The target is a bacterial 3-keto-disaccharide hydrolase domain-containing protein.

Target sequence: MIGDRRSNAVESQVRYDFTQPLEGWETVTGKWGVEDVPGASKGKALVQRATNNDFNVIVAPVGPYTDVDVTVRFKPISGREDASGGIVFRFSDGRYYVIRANALEDNFNLYYYDRGRRQITGARVKAPALGQWHKLHISAEHDHIKGWLNDQPLIDHRDSRFASGRIGLWTKADSITAFDDLVISPIKP

Starting minibinder: VGQRVYEEGGKRYVVAIQLLEDDNGRRYLLREIIVRVPKDDDDYDDDDRYRTEEYHAEIFYLD

Predicted starting complex, target first:
């Protein structure tokens, strides 16, 4: 208890169904709010609506984590240039990994961000449809990063740039994207 | 309701039909056609392969 409220959640899974107000979430960029969204598991989802930023990021009020398993559902509602959703992990000091899908692209990519986004690796995949719910999944254990789209294993890669940090959600450009059922599970030895 | 993606004539076409609801609760179909073309190779900070050249949309109210 002393020092850091988030220490009490380090040993257990954290779940967000977005039925509660966003307490303690850190908006880095973008316009994030809870809205009624069709197909959300409890009727509400977290929606990003900014259309004029390069990237939009919100960070959950838990962690940090070194090794972590994260799942989230996302719905790419609209976007002309981009229609993406991503999981941010090991967020620290404005640097992070992100894994993302895009309804307008046939790829599923792992990037890092450090004063700009750089691709680490990626996989070819059928673009996830606009207006439908999809599932993102990552695990990061030491330098071993894995990623799934709709339970399809697509990323299995080693990268040691970042060792720890917080979990967040991500969109690009004019994407309007809903997120639901965020589950964060620490990985323990 | 669905999405098709195909390539023709060097362009990528994303055709989507969504069922949506306006602020007054009226349901409508949105049909979008997003025409994408390859990006120039000199954009080294953006690894997306396409940019949107054209956007077309039609709305059909169901009631």
């Amino acid at each position: 208890m002393i020092g850091d409220r988030r220490s009490n959640a380090v040993e257990s899974q954290v779940r967000y169904d977005f039925t509660q107000p966003l307490e303690g979430w850190e908006t880095v960029t973008g316009k994030w709010g809870v809205e009624d969204v069709p197909g959300a598991s409890k009727g509400k989802a977290l929606v990003q609506r900014a259309t004029n930023n390069d990237f939009n990021v919100i960070v959950a009020p838990v962690g940090p984590y070194t090794d972590v398993d994260v799942t989230v559902r996302f719905k790419p509602i609209s976007g002309r240039e981009d229609a993406s959703g991503g999981i941010v992990f090991r967020f620290s000091d404005g640097r992070y990994y992100v894994i993302r899908a895009n309804a307008l692209e046939d790829n599923f990519n792992l990037y890092y961000y450090d004063r700009g986004r750089r691709q680490i690796t990626g996989a070819r995949v059928k673009a996830p449809a606009l207006g439908q719910w999809h599932k993102l999944h990552i695990s990061a254990e030491h330098d071993h990063i894995k990623g799934w789209l709709n339970d399809q294993p697509l990323i299995d890669h080693r990268d040691s740039r970042f060792a720890s940090g917080r979990i967040g959600l991500w969109t690009k450009a004019d994407s309007i994207t809903a997120f639901d059922d965020l589950v964060i599970s620490p990985i323990k030895p | 309701v669905g999405q098709r993606v195909y390539e023709e004539g060097g362009k990528r076409y994303v055709v989507a039909i969504q069922l949506l609801e306006d602020d007054n609760g009226r349901r409508y179909l949105l049909r979008e056609i997003i025409v994408r073309v390859p990006k120039d190779d000199d954009d080294y900070d953006d690894d997306d392969r396409y940019r949107t050249e054209e956007y077309h949309a039609e709305i059909f109210y169901l009631d």

Every structure and binding outcome here is computed, not measured in the lab.

## Round 1: E53K

Binder E53, in strand 4, has no steady contact with the target. How does E53K rate as a change to binding?

Prediction: Neutral, most likely. K53 finds no lasting partner either, which probably explains why reversing the charge matters so little. The starting design remains the parent sequence, the best so far.

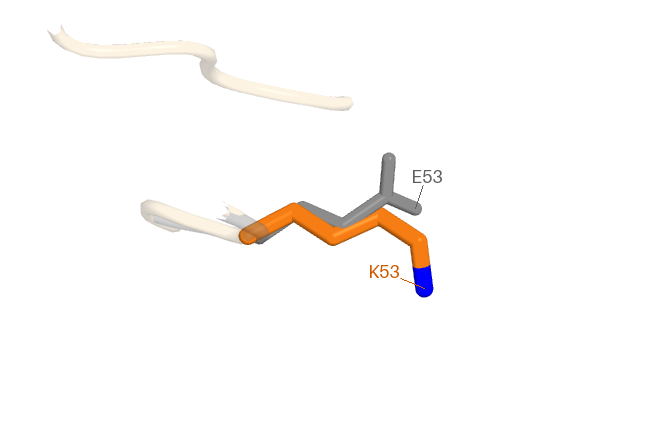
E53K, with no target residue near enough to draw; close-ups show old side chains in gray, new ones in orange and target residues in blue. These views use one predicted model apiece and draw its polar contacts as dashes; the text follows the consensus of the predictions, so the two can differ.

## Round 2: G2A

Binder G2, in strand 1, also lacks a steady contact. True or false: G2A would cost some binding?

Prediction: True, binding is lost. The variant has no reliable pose and is dropped. Contacts do not explain this, though the backbone may need glycine's flexibility here.

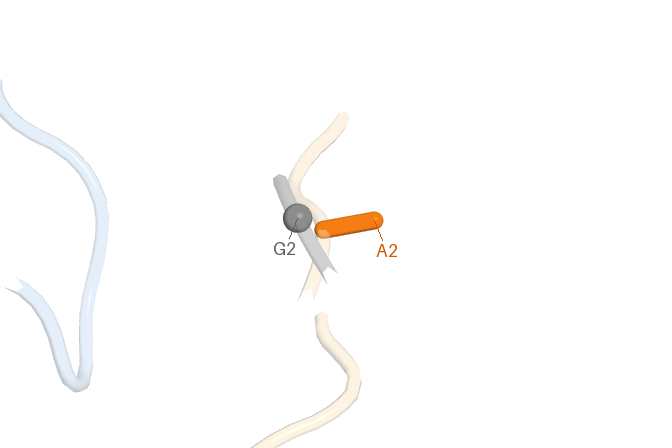
G2A, with no target residue within drawing range.

## Round 3: Q3I/D45E

Binder Q3, in strand 1, hydrogen-bonds to the backbone of target A103 and L130 and rests against A129. Binder D45, in a loop, forms a salt bridge with target R118. What is the verdict on Q3I/D45E?

Prediction: Unfavorable, with much weaker binding. No dependable pose emerges. Isoleucine cannot make glutamine's side-chain hydrogen bonds, while glutamate keeps aspartate's charge but reaches farther. Either could be responsible, and neither is kept.

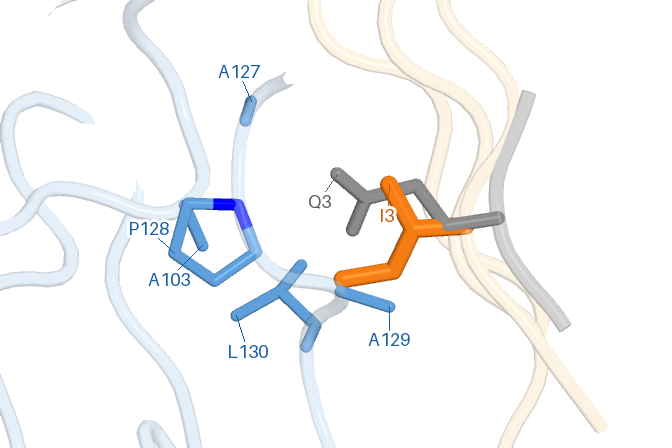
Q3I laid onto the earlier design's pose, with target A103, A127, P128, A129 and L130.

## Round 4: R36K/R49K

Binder R36, in strand 3, hydrogen-bonds to the backbone of target E81, lies against L104 and pairs with E105. The binder's loop residue R49 sits near the like-charged target R124. Does R36K/R49K lose affinity?

Prediction: Yes, a great deal. The complex cannot be placed with confidence. Both charges are preserved, so arginine's reach or hydrogen-bonding geometry may matter at one or both sites. The parent sequence stands.

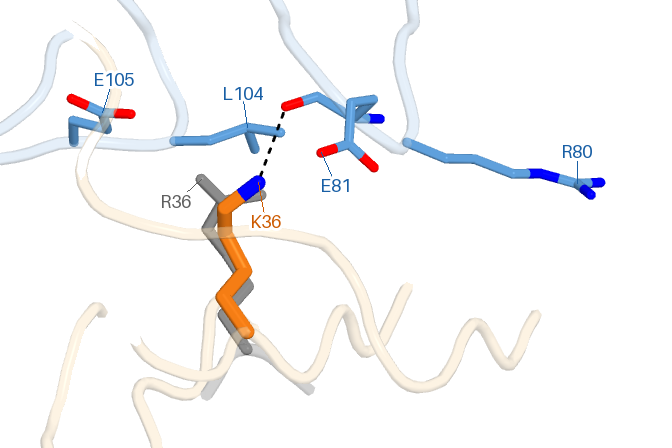
R36K with target R80, E81, L104 and E105.

## Round 5: E32Q/E53K

Binder E32, in strand 3, only grazes target L130, and binder E53 has no steady partner. Is E32Q/E53K better, worse or a tie?

Prediction: Better, by a wide margin. The pose shifts. Q32 hydrogen-bonds to the backbone of target I77 and leans on S78, while K53 makes a backbone hydrogen bond with target R80. Binder Q18 and L20 settle against target I77, and binder E21 comes near the like-charged target D36. Binder Q3 loses its hydrogen bond to target A103, and binder R12 and V14 let go of target L104.

Unlike glutamate, glutamine can donate a hydrogen bond to a backbone carbonyl, which may suit this edge of the target. E53K alone changed little, but E32Q is not tested alone, so the gain belongs to the pair. This becomes the parent sequence.

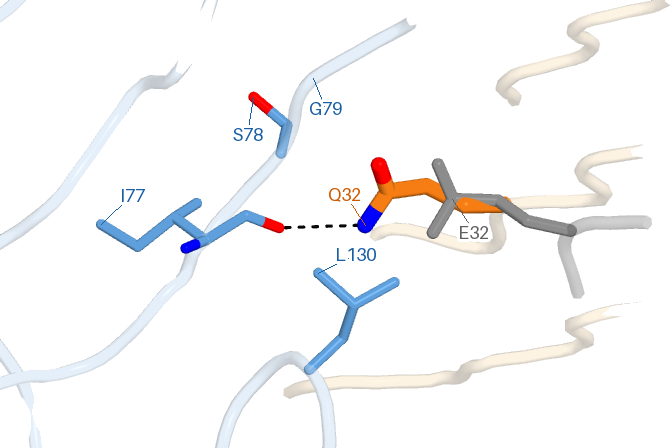
E32Q with target I77, S78, G79 and L130.

## Round 6: D46F/R49N

In the binder's loop, D46 now hydrogen-bonds to target Y111, nestles against Y111 and Q119, and pairs with R117. Binder R49 makes a backbone hydrogen bond with target E105, still near R124. Which way does binding move with D46F/R49N?

Prediction: Sharply downward. F46 keeps only the packing against target Q119, and N49 has no steady contact. Binder D48 also loses its salt bridge to target R100. The pair seems to loosen the loop's polar network and is discarded.

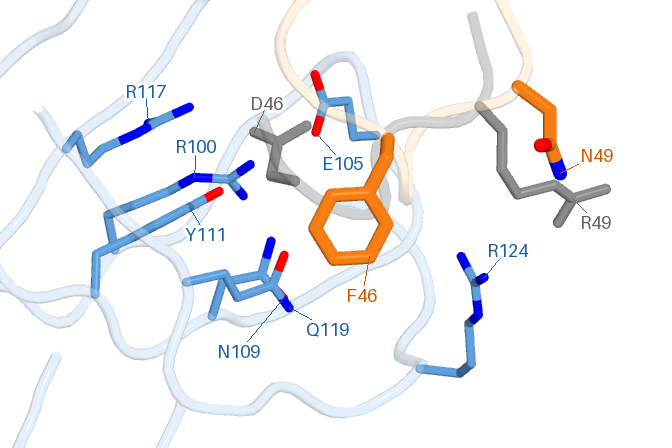
D46F/R49N with target R100, E105, N109, Y111, R117, Q119 and R124.

## Round 7: D40N

Binder D40 is a loop residue with no lasting target contact. How does D40N rate?

Prediction: Neutral, most likely. N40 stays uninvolved, so this charge appears dispensable. Binder R49 comes to rest against target R124 without evident benefit, and the parent sequence is unchanged.

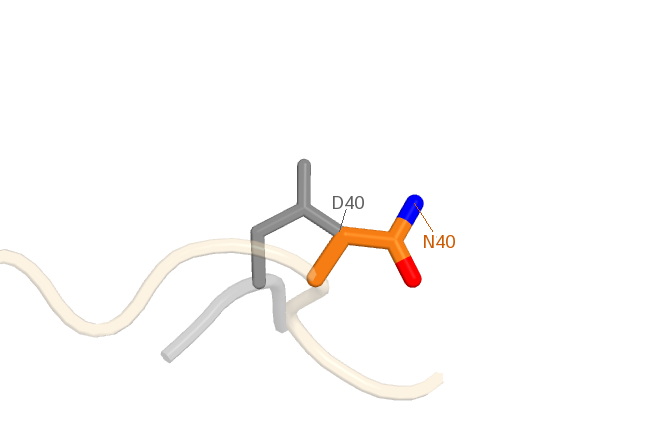
D40N, with no target residue close enough to show.

## Round 8: R49W

Binder R49 has its backbone hydrogen bond with target E105 and a potentially repulsive neighbor in target R124. True or false: R49W would cost some binding?

Prediction: True, binding is lost. W49 keeps the hydrogen bond and presses against target D106, N107 and R124. However, binder D46 loses its packing on target Y111, and binder D47 its backbone hydrogen bond with target Q119. The bulky ring may gain contacts at its neighbors' expense. R49 stays.

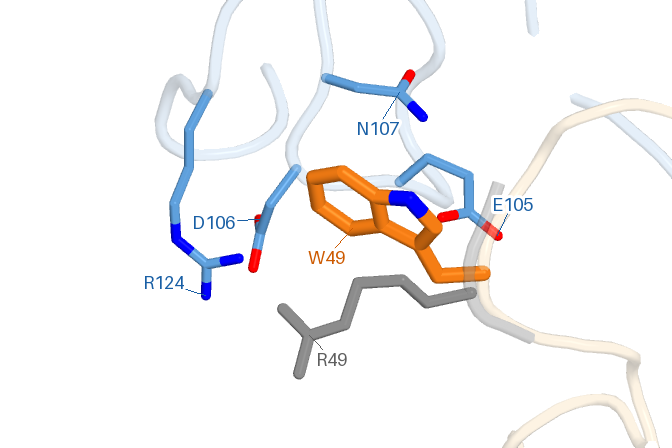
R49W with target E105, D106, N107 and R124.

## Round 9: D47H/D48E

In the same loop, binder D47 hydrogen-bonds to target N107, N109 and Q119. Binder D48 pairs with target R100, hydrogen-bonds to N107 and touches E105, close to the negative charges of E105 and D82. What is the verdict on D47H/D48E?

Prediction: Unfavorable, with far weaker binding. H47 holds only target Q119. E48 keeps the R100 salt bridge and adds another to target R117, but loses N107. Short aspartates may fit this polar patch better, though the two effects cannot be separated. Neither replacement is kept.

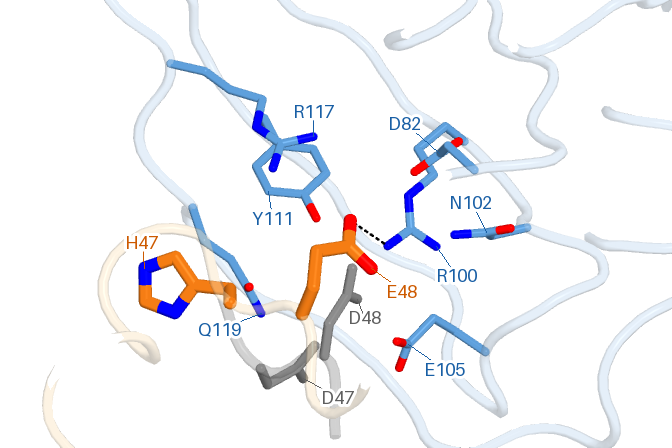
D47H/D48E with target D82, R100, N102, E105, Y111, R117 and Q119.

## Round 10: R36F

In the current pose, binder R36 lies against target L104, hydrogen-bonds to its backbone and forms a salt bridge with E105. Does R36F lose affinity?

Prediction: Yes, heavily. No reliable pose is found, and R36 stays. Phenylalanine could pack against leucine but offers no charge or side-chain hydrogen bond. Together with round 4, this suggests that the site favors arginine's combination of all three abilities.

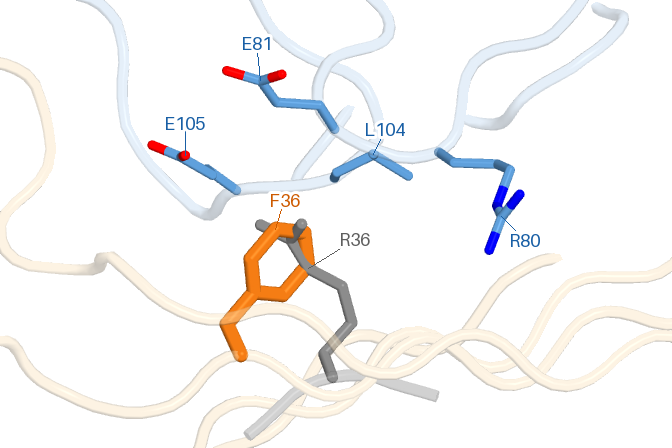
R36F with target R80, E81, L104 and E105.

## Round 11: D46G/R49Q

Binder D46 engages target Y111, R117 and Q119, while binder R49 has its backbone hydrogen bond with target E105. Is D46G/R49Q better, worse or a tie?

Prediction: Much worse. Q49 preserves that bond, but G46 has no steady contact. Binder D47 trades its hold on target N109 and the Q119 backbone for R100 and Y111. Losing the aspartate may unmoor the loop, although, as in round 6, position 49 changes too. The pair is dropped.

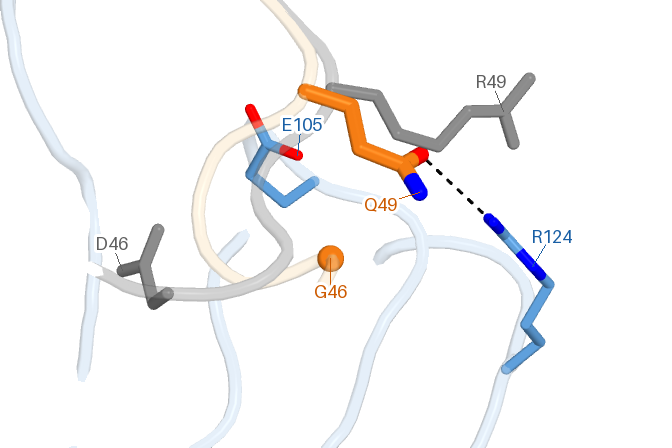
D46G/R49Q, with the old binder laid onto the new pose, near target E105 and R124.

## Round 12: Q18R/Q32E

Binder Q18, in strand 2, and Q32, in strand 3, both hydrogen-bond to the backbone of target I77. Q18 also touches target I77 and G131, and Q32 touches S78. Which way does binding move with Q18R/Q32E?

Prediction: Steeply downward. The pose becomes uncertain. Neutral amides plausibly suit this exposed backbone better than charged groups, but the blame cannot be divided. Both glutamines remain.

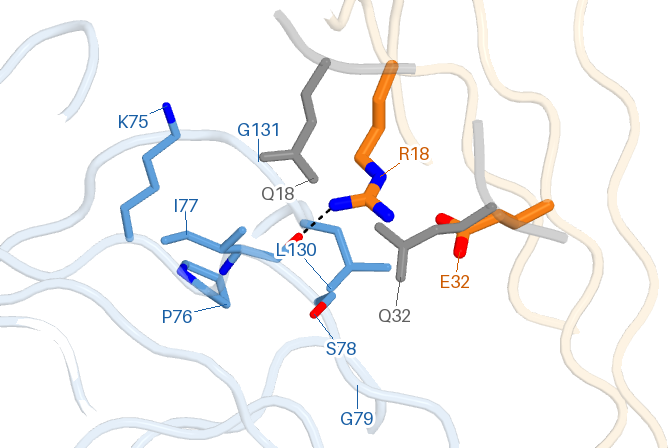
Q18R/Q32E with target K75, P76, I77, S78, G79, L130 and G131.

## Round 13: L20K/E21I

In strand 2, binder L20 rests on target I77, and binder E21 lies near the like-charged target D36. How does L20K/E21I rate?

Prediction: Very harmful, most likely. No trustworthy pose results. Putting a charge at a hydrophobic contact may outweigh any relief of repulsion, though the isoleucine could also contribute. The parent sequence stands.

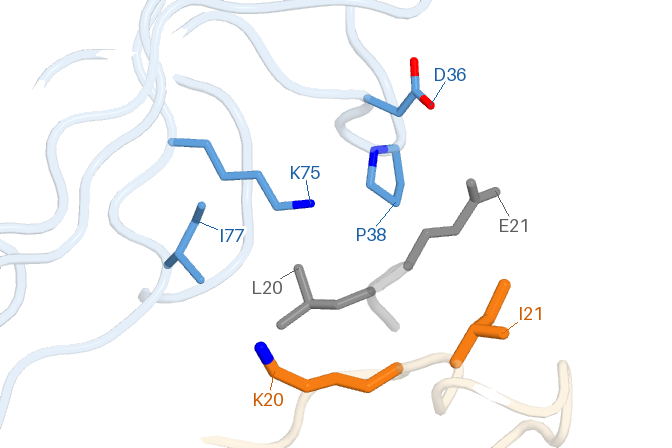
L20K/E21I with target D36, P38, K75 and I77.

## Round 14: I17T

Binder I17, in strand 2, makes no steady target contact. True or false: I17T would cost some binding?

Prediction: False; it gains binding. T17 has no steady contact either. Binder R49 now packs against target R124, but that also happened without benefit in round 7, so contacts do not explain the gain. I17T joins the parent sequence.

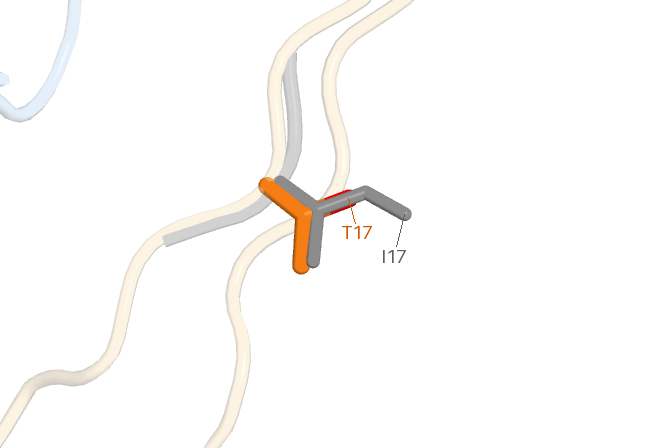
I17T, with no target residue near enough to draw.

## Round 15: R12M/Y55R

Binder R12, in strand 2, forms a salt bridge with target D106. Binder Y55, in strand 4, lies against target G79 and R80. What is the verdict on R12M/Y55R?

Prediction: Unfavorable, with much weaker binding. The variant has no dependable pose and is set aside. Methionine cannot form the salt bridge, and R55 would bring a positive charge beside target R80. Either or both may explain the loss.

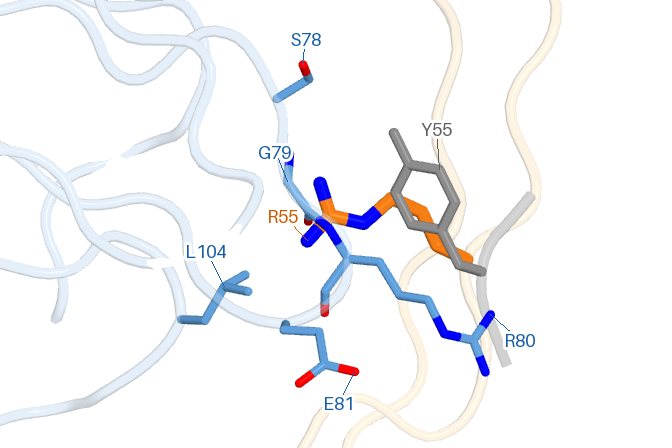
Y55R laid onto the earlier design's pose, with target S78, G79, R80, E81 and L104.

## Round 16: I34F

Binder I34, in strand 3, just brushes target G79, L104 and L130. Does I34F lose affinity?

Prediction: Yes, by a large margin. The pose shifts, with F34 against target R80. Binder Q3 leaves target A129 and L130 for S78 and G79, and binder A16 loses target L130. The ring is probably too large for the space, so I34 stays.

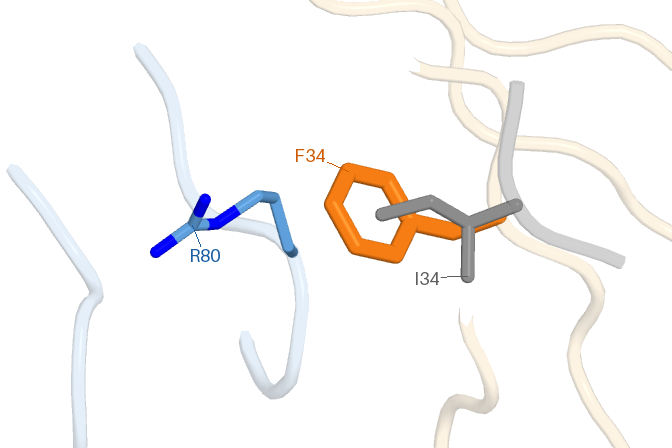
I34F, with the old binder laid onto the new pose, beside target R80.

## Round 17: P38L

Binder P38, in strand 3, has no lasting target contact. Is P38L better, worse or a tie?

Prediction: A tie. L38 is equally uninvolved, and binder R49 stops packing against target R124 at no evident cost. The replacement is not carried forward.

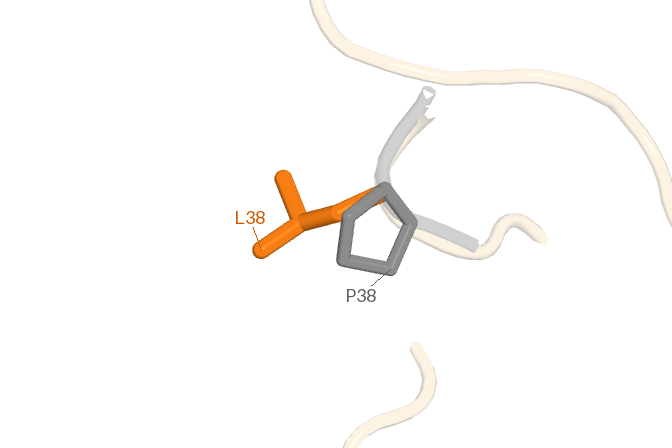
P38L, with no target residue within drawing range.

## What the predictions favor

The best design carries I17T/E32Q/E53K. It has a confidently modelled interface and is predicted to bind far better than the start.

Final sequence: VGQRVYEEGGKRYVVATQLLEDDNGRRYLLRQIIVRVPKDDDDYDDDDRYRTKEYHAEIFYLD

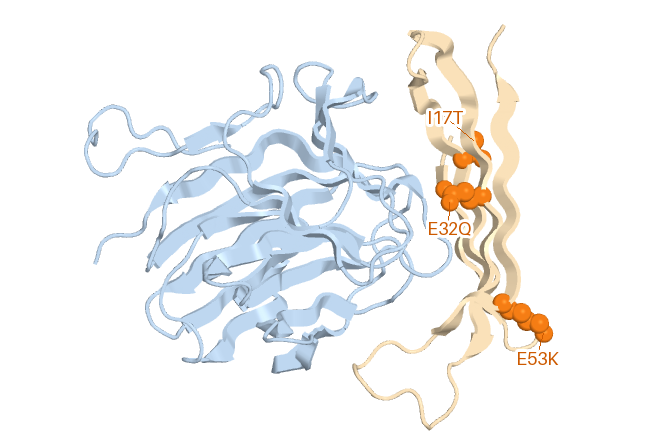
The final complex, with the target in pale blue, the binder in pale orange and the side chains changed from the start as orange spheres.

Along target I77 to R80, the predictions favor neutral hydrogen-bonding side chains supported by packing. Binder Q18 and Q32 meet the I77 backbone, L20 covers its side chain, and T52 and Y55 lie against R80. Binder Q3 and A16 hold target L130, with isoleucine preferred to phenylalanine at nearby binder position 34.

Target E105 and D106 are matched by binder R36 and R12. The patch of target R100, N107, N109, Y111, R117 and Q119 appears to want short acidic side chains at binder positions 46 to 48. Much of this evidence comes from paired replacements, so individual preferences remain tentative.

Away from the contacts, the predictions tolerate the replacements tried at binder positions 38 and 40, and favor glycine at 2 and threonine at 17. They argue against aromatic rings at binder positions 34, 36 and 49, and against assuming that the same charge, or an extra contact, will preserve binding.